Antibody Fv variants against a PqqD family chaperone

A tyrosine on a β-strand is the landmark of this site on the lasso peptide biosynthesis PqqD family chaperone: loops from both chains of the starting antibody Fv converge on it. Every structure and binding outcome here comes from computational prediction, and none has been measured.

Target sequence: MSHTFALMPHVSLAETDDGAVLLHERTGRYWQLNATGLSVLRRLTGGDTPEQAASALASQHALPETRARDDVAALLASLRSADLLRESR

Starting Fv: VH: QVQLVQSGAEVKKPGSSVKVSCKASGYTFTSYMISWVRQAPGQGLEYLGYIFPKYGVANYNDKFKGRVTITADKSTSTAYMELSSLRSEDTAVYYCARANPYSPRYFLDVWGQGTMVTVSS VL: DVVMTQSPLSLPVTLGQPASISCRSSQSLDHLLGYTSLYWFQQRPGQSPRRLIYKVSNRDSGVPDRFSGSGSGTDFTLKISRVEAEDVGVYYCMQELQNRRTFGQGTKLEIK

Structure prediction before any mutation:
Amino acid sequence: MSHTFALMPHVSLAETDDGAVLLHERTGRYWQLNATGLSVLRRLTGGDTPEQAASALASQHALPETRARDDVAALLASLRSADLLRESR
Amino acid sequence: QVQLVQSGAEVKKPGSSVKVSCKASGYTFTSYMISWVRQAPGQGLEYLGYIFPKYGVANYNDKFKGRVTITADKSTSTAYMELSSLRSEDTAVYYCARANPYSPRYFLDVWGQGTMVTVSS
Amino acid sequence: DVVMTQSPLSLPVTLGQPASISCRSSQSLDHLLGYTSLYWFQQRPGQSPRRLIYKVSNRDSGVPDRFSGSGSGTDFTLKISRVEAEDVGVYYCMQELQNRRTFGQGTKLEIK
Repeated sequence: MSHTFALMPHVSLAETDDGAVLLHERTGRYWQLNATGLSVLRRLTGGDTPEQAASALASQHALPETRARDDVAALLASLRSADLLRESR
Repeated sequence: QVQLVQSGAEVKKPGSSVKVSCKASGYTFTSYMISWVRQAPGQGLEYLGYIFPKYGVANYNDKFKGRVTITADKSTSTAYMELSSLRSEDTAVYYCARANPYSPRYFLDVWGQGTMVTVSS
Repeated sequence: DVVMTQSPLSLPVTLGQPASISCRSSQSLDHLLGYTSLYWFQQRPGQSPRRLIYKVSNRDSGVPDRFSGSGSGTDFTLKISRVEAEDVGVYYCMQELQNRRTFGQGTKLEIK
């Protein structure tokens, strides 16, 4: 069974020249992503596991796999704690 | 051409409330947040909170949560900041400024002229 | 909250000489997956704040090119290559991280 991620229903995503903004429509709080962060988010919501998204990030930016894993994990933790993203089936 | 024009100075007694207005012109009011910042005499800038008129939602600095209320009237392109239970420490100039959360280029780029609020017995 | 610490707090400068203002954050503003939201404002005596710099180093329209911003991580700098009389005022840095906004204490620039 694959694990996927989804934006919460009260979250809007706006693409910008430099990446994206996620807006929590009930609190008015927002989070800014650069183009790389948007790419990672799209992979996760498109069905990538965190490991798959991290491998793509590491490959695209010539990063150590451990650093890419830490960055993806930190992004996920931040978005989930902010009520922007959830794991779905 | 983009302008934020604030209401005039106020003198208030401790325990009362003040409501400052900020009228916007020259841009699409609902597309930008209006932020509120204050400055006590001889002191620095302190962020109070903002409203996003498109969604009718406000967000507050935790320090002021419970005493500050920020609202907007889309029909008049005007934002309001109300501070209740006033204390002498609330004596300050209160500024509004617009902010586009989707672009740093348009974040706090235009400021109102400021409104002096003096709290004295 | 992220604390922004400016130095110096008072900066007397001779006309035509360079000036440098430091701003340090209590946590890094750098993120691989985000961008750094660090701003500089100028407040002339008796006036509202005016934004000079957004996103660390981008000068606003109408801001003279003698102003420049730089930095990363926790350390940021505003430089004025040649101070002019009109530069008198207080300079503030401000950060925006995770929807939190905090200003530095301000640096008062004066002509000596």

Numbering runs sequentially along each chain, with binder residues marked VH or VL. The tyrosine is target Y30. CDR-H2 covers the turn before it, CDR-L3 runs beside its strand, and CDR-L1 reaches past target N34 to the helices.

1. VL L33D + VL N99T. In CDR-L1, VL L33 pairs backbones with target N34 and nestles among target T36, G37, L57, D71 and L75. In CDR-L3, VL N99 lies against target R29 and Y30, hydrogen-bonding to the latter's backbone. After these edits, the binder is predicted to hold on about as tightly as the parent. The aspartate keeps only target L75, and both positions lose their hydrogen bonds. VL L32 picks up target T36 and G37, which may compensate.

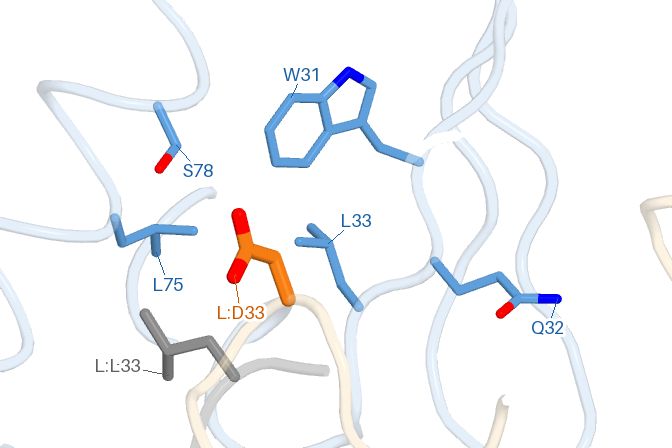
VL L33D near target W31, Q32, L33, L75 and S78 (blue), with the old side chain (gray) overlaid on the pose of the new one (orange). Here and below, any dashes link polar atoms that lie close in one sampled model; the description keeps to bonds found in a majority of the models.

2. VL L32Q + VL E96L. VL L32 rests on target L57 and D71, while VL E96 touches and hydrogen-bonds to target Y30. The short version: likely no change in predicted binding. The glutamine gives up target L57, the leucine only grazes target Y30, and the CDR-L3 hydrogen bonds to that tyrosine disappear. Either they contribute little, or new packing of VL L33 on target V40 offsets them.

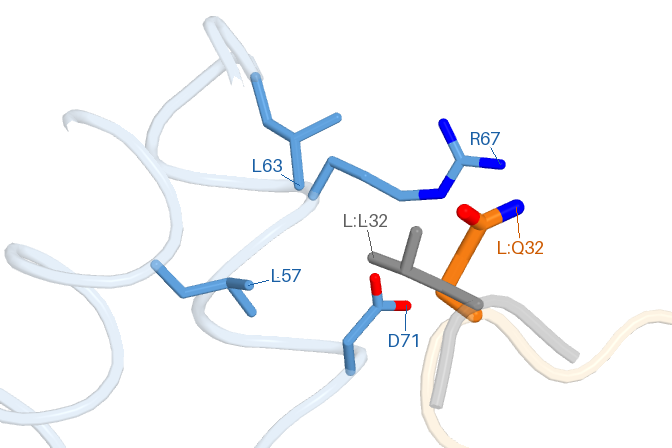
VL L32Q beside target L57, L63, R67 and D71.

3. VH F107K + VL N99D. VH F107, in CDR-H3, only brushes target Y30, while VL N99 lies along target R29 and Y30. For this design, we'd expect binding on par with the parent's. The aspartate forms a salt bridge with target R29 and the lysine hydrogen-bonds to target Q32, but VH P101 loses its own bond to that glutamine. Gains and losses may cancel.

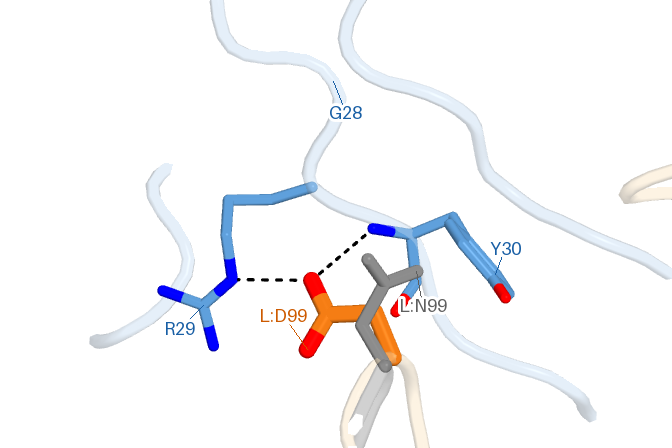
VL N99D with target G28, R29 and Y30.

4. VH A58K + VL Y35P. VH A58 hardly reaches target T27, whereas VL Y35 spreads across target D18, Q32, L33 and N34. With these edits, the modelled binder holds on more loosely than the parent. The lysine stays peripheral, and the proline drops target D18 and N34. Proline is the likelier culprit, since it also constrains the loop and removes a backbone NH.

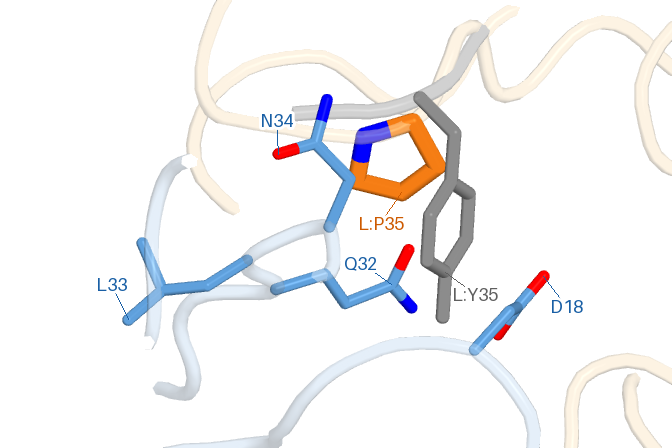
VL Y35P facing target D18, Q32, L33 and N34.

5. VL H31R + VL N99D. VL H31 skims target N34, and VL N99 offers a neutral amide beside target R29. The prediction in short: likely better binding, and this design becomes the parent. The aspartate makes its salt bridge while keeping the bond to the target Y30 backbone, and VL R100 now leans on target R29. The new VL R31 only grazes the target. Charge pairing plausibly helps, but the same bridge brought no net gain in design 3, so the accompanying edits seem to matter.

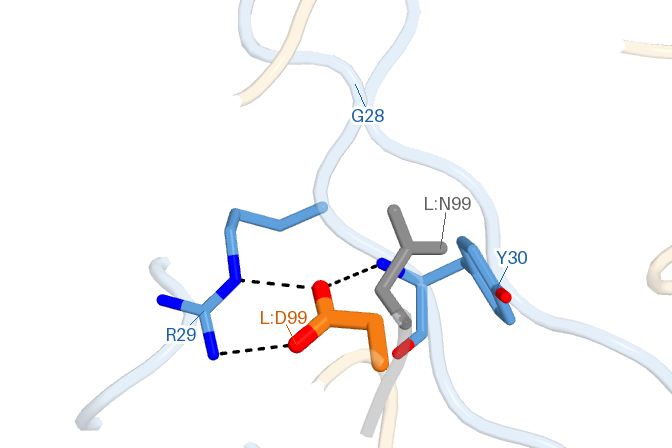
VL N99D alongside target G28, R29 and Y30.

6. VH N59E + VL L33I. VH N59, in CDR-H2, hydrogen-bonds to the backbone of target T27, and VL L33 sits against the helices. Here we'd expect weaker binding than the parent's. The glutamate trades that bond for contact with target R29, while the isoleucine loses target T36, V40 and L57. Branching near the backbone may fit poorly, but design 1 tolerated greater packing losses at this position, which points toward the missing hydrogen bond.

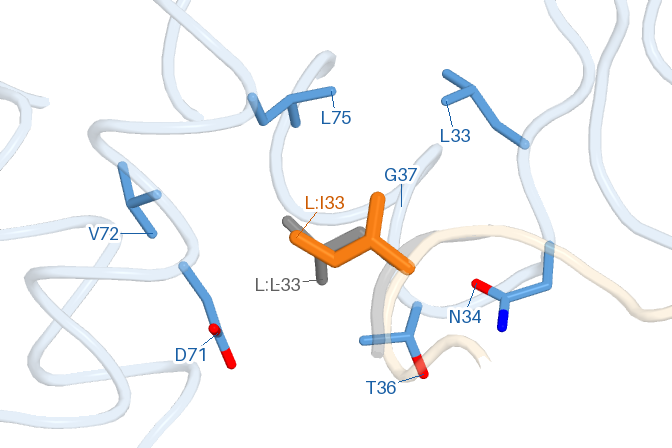
VL L33I among target N34, T36, G37, D71 and L75.

7. VH N59Q + VH Y102E. VH N59 bonds to target T27, and VH Y102, in CDR-H3, covers target A14, T16 and V21. After these edits, the predicted hold is looser than the parent's. The glutamine preserves the backbone bond, but the glutamate no longer reaches target T16, and VL R100 stops leaning on target R29. A carboxylate probably suits this largely nonpolar strand surface less well than a ring.

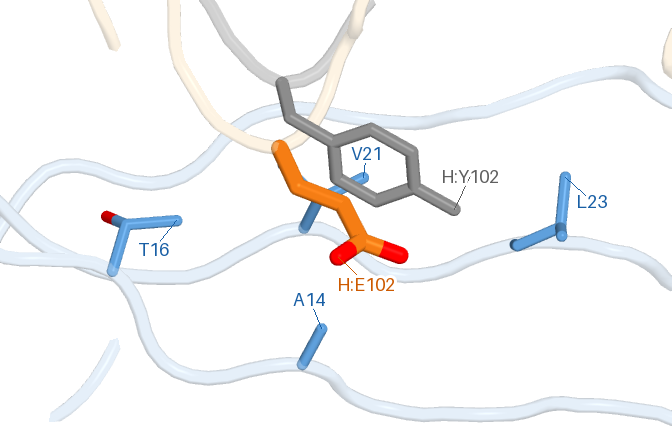
VH Y102E over target A14, T16, V21 and L23.

8. VH Y102V + VL R100Y. VH Y102 covers that same patch, while VL R100 presses against target R29 despite their like charges. In brief, the computed binding is likely worse. The valine misses target T16, the new tyrosine finds no lasting contact, and VL D99 loses its bond to target Y30. Any relief from charge repulsion seems too small to repay these losses.

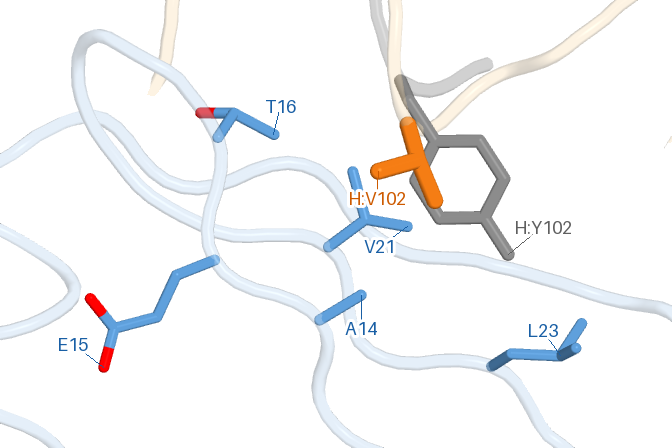
VH Y102V over target A14, E15, T16, V21 and L23.

9. VH N59P + VH Y102H. The asparagine's partner is the target T27 backbone, and the tyrosine's are target A14, T16 and V21. For this pair, we'd expect binding to be weaker than the parent's. Proline touches target G28 but cannot donate the hydrogen bond, and histidine falls short of target T16. A smaller ring may be insufficient, although either edit could be responsible.

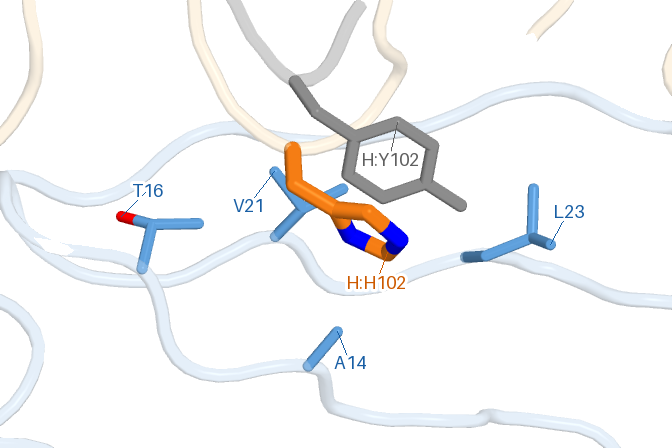
VH Y102H against target A14, T16, V21 and L23.

10. VH N59D + VL D99L. VH N59 bonds to target T27, while VL D99 pairs with target R29 and bonds to the target Y30 backbone. With both replaced, the binder is predicted to hold on more loosely than the parent. The leucine keeps the packing but neither polar interaction, and the new aspartate makes only glancing contact. Losing polar anchors on both chains is a reasonable explanation.

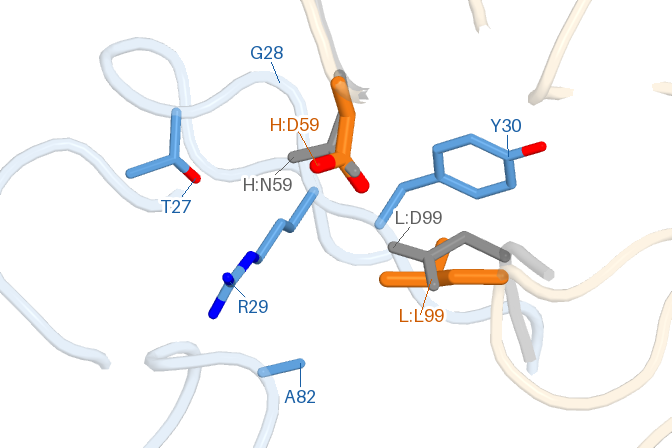
VL D99L + VH N59D around target T27, G28, R29 and Y30.

11. VH M33V + VL S37T. VH M33, in CDR-H1, rests on target Y30, and VL S37 barely meets target Q32 in this parent. The short version: likely worse predicted binding. The valine loses the tyrosine and the threonine remains marginal. Elsewhere, VH Y102 slips off target T16 and VL L33 off target L57. Valine is probably too short, though the threonine may share the blame.

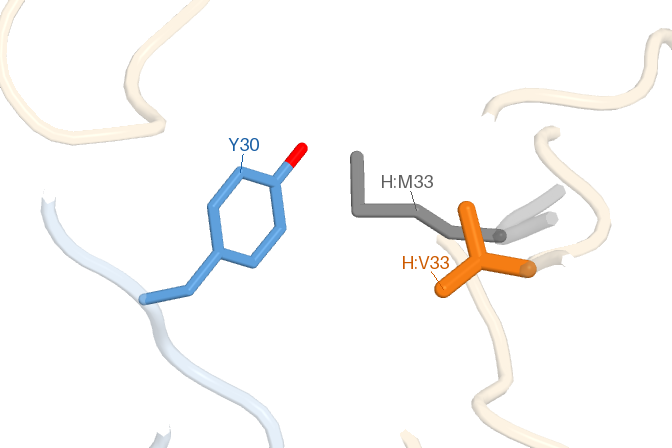
VH M33V next to target Y30.

12. VL G34V + VL Q98N. The backbone of VL G34 hydrogen-bonds to target N34, and VL Q98 lies on target W31. For this design, we'd expect much stronger binding than the parent's, and it becomes the new parent. The asparagine keeps target W31 and adds a bond to the target Q32 backbone. VL D99 now pairs backbones with target Y30, and VL E96 switches its bond from target Y30 to Q32. The valine touches only lightly, with VL R31 taking over the bond to target N34. The shorter amide may seat CDR-L3 better along the strand, but the valine could also help by shaping CDR-L1.

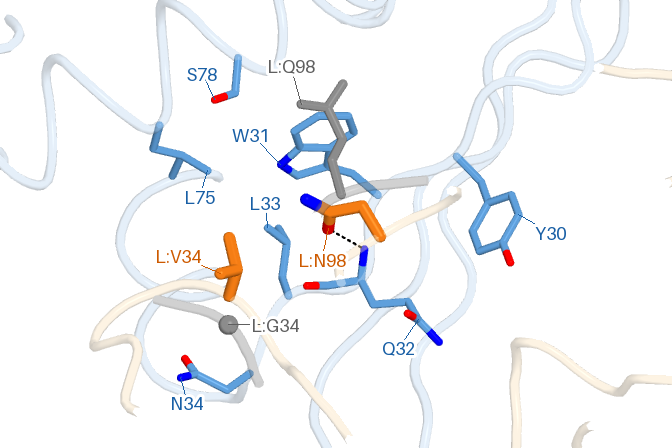
VL Q98N + VL G34V along target Y30, W31, Q32, L33 and N34.

13. VH F52T + VH Y55H. Both CDR-H2 rings touch target L23; VH F52 also meets target Y30, and VH Y55 hydrogen-bonds to target E25. After these edits, the modelled grip is about as tight as the parent's. The threonine has no stable partner, and the histidine merely rests on target E25. The contacts don't explain why this costs so little.

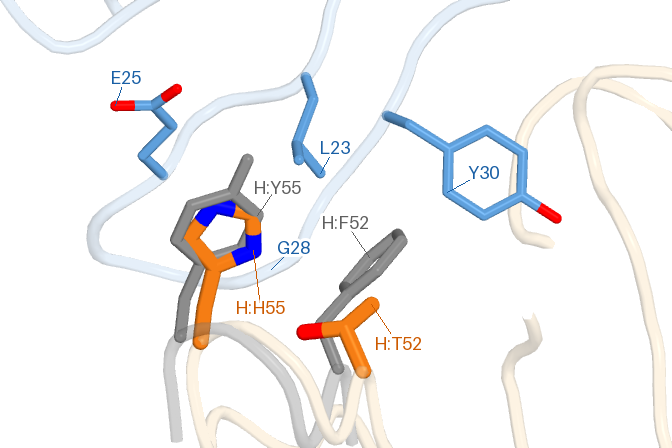
VH Y55H + VH F52T near target L23, E25, G28 and Y30.

14. VL Y35N. The tyrosine lies against target D18 and Q32, pairing backbones with the latter. The prediction in short: likely better binding, so this edit is carried forward. The asparagine keeps that pairing, touches target N34 and hydrogen-bonds to the backbones of target D18 and L33, although VL R31 loses its bond to target N34. As the only edit, it earns the credit. A compact amide apparently suits these exposed backbone groups better than a bulky ring.

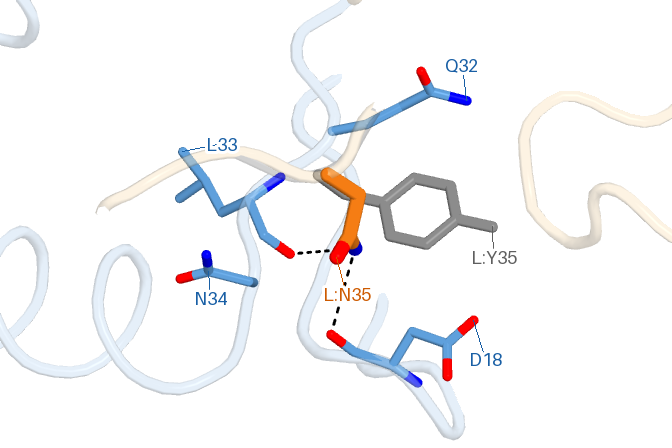
VL Y35N among target D18, Q32, L33 and N34.

15. VH M33F + VH K54Y. VH M33 contacts target Y30, while VH K54 has no consistent partner on the target. We'd expect this design to bind on par with the parent. The phenylalanine reaches target Y30 as VH F52 loses it, and the new tyrosine stays unengaged. Set beside design 11, this suggests that reach matters more than exact shape at VH position 33.

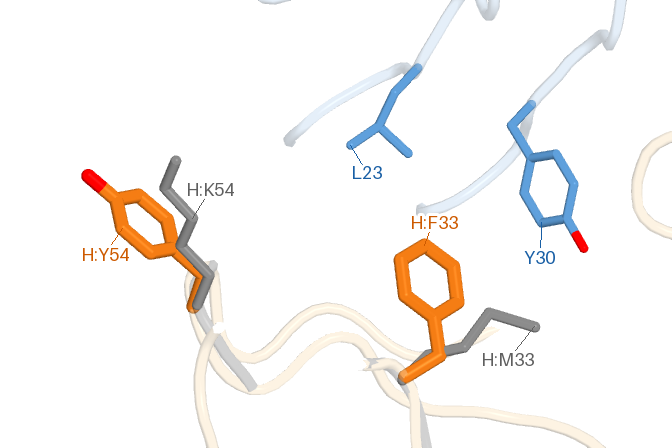
VH M33F + VH K54Y with target L23 and Y30.

16. VH Y55R + VL V34L. VH Y55 touches target L23 and hydrogen-bonds to target E25; VL V34 skims target W31 through N34 and L75. After these edits, the binder is predicted to hold on about as tightly as the parent. The arginine salt-bridges to target E25 but leaves target L23. The leucine meets target L33, and its backbone bonds to target N34. The lost packing and the cost of desolvating charges may absorb these gains.

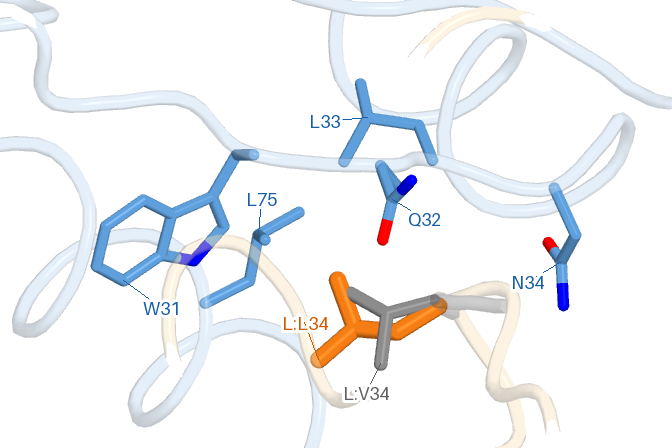
VL V34L beside target W31, Q32, L33, N34 and L75.

17. VH F52W + VL L33Y. VH F52 sits on target L23 and Y30, and VL L33 among target T36, G37, L57, D71 and L75. In brief, the computed binding is likely far worse. The tryptophan gains a hydrogen bond to the backbone of target G28, and the tyrosine bonds to those of target D71 and V72 while losing target L57. VH Y55 loses its bond to target E25, and VH V57 lifts off target E25 and R26. Designs with smaller residues at either position were tolerated, so excess bulk at one or both is a plausible cause.

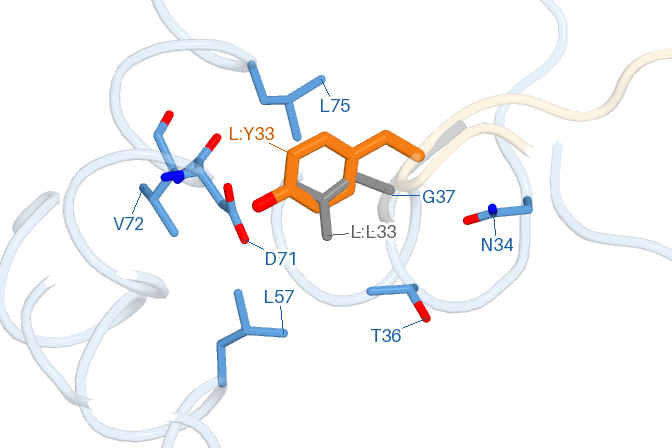
VL L33Y among target T36, G37, L57, D71, V72 and L75.

The best overall is design 14, predicted to bind far better than the start, with a confidently modelled interface. It carries H31R + G34V + Y35N + Q98N + N99D, all in VL.

Final Fv: VH: QVQLVQSGAEVKKPGSSVKVSCKASGYTFTSYMISWVRQAPGQGLEYLGYIFPKYGVANYNDKFKGRVTITADKSTSTAYMELSSLRSEDTAVYYCARANPYSPRYFLDVWGQGTMVTVSS VL: DVVMTQSPLSLPVTLGQPASISCRSSQSLDRLLVNTSLYWFQQRPGQSPRRLIYKVSNRDSGVPDRFSGSGSGTDFTLKISRVEAEDVGVYYCMQELNDRRTFGQGTKLEIK

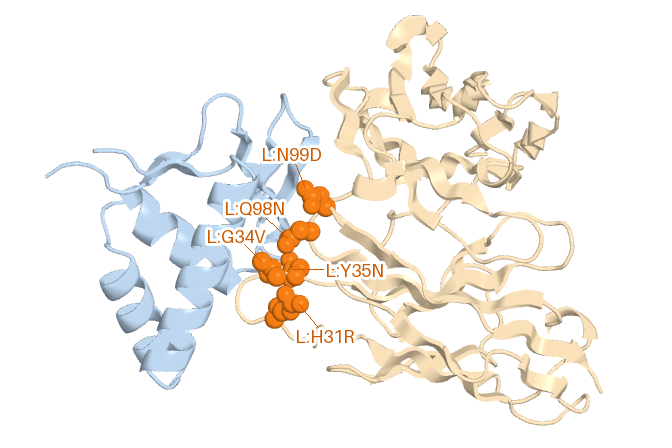
The final complex, with the target pale blue, the binder pale orange and side chains that differ from the start as orange spheres.

Against this target, the predictions favor short polar side chains along the exposed backbone from target R29 to N34. Asparagine at VL 35 is the clearest case. Asparagine at VL 98 and aspartate at VL 99, facing target R29, fit the same theme, though their gains are shared with VL V34 and VL R31 respectively.

Around that polar edge, they favor keeping a long hydrophobic side chain at VH 33 for target Y30, tyrosine at VH 102 across target A14, T16 and V21, and asparagine at VH 59 for the target T27 backbone. Leucines at VL 32 and 33 cover the helices, though polar replacements can be tolerated, and VH 52 and 55 also allow some variation.

The predictions disfavor proline at VL 35, smaller residues at VH 33 or 102, leucine in place of the acid at VL 99, and enlarging VH 52 and VL 33 together. These cautions all rest on paired edits, so each single assignment remains an inference.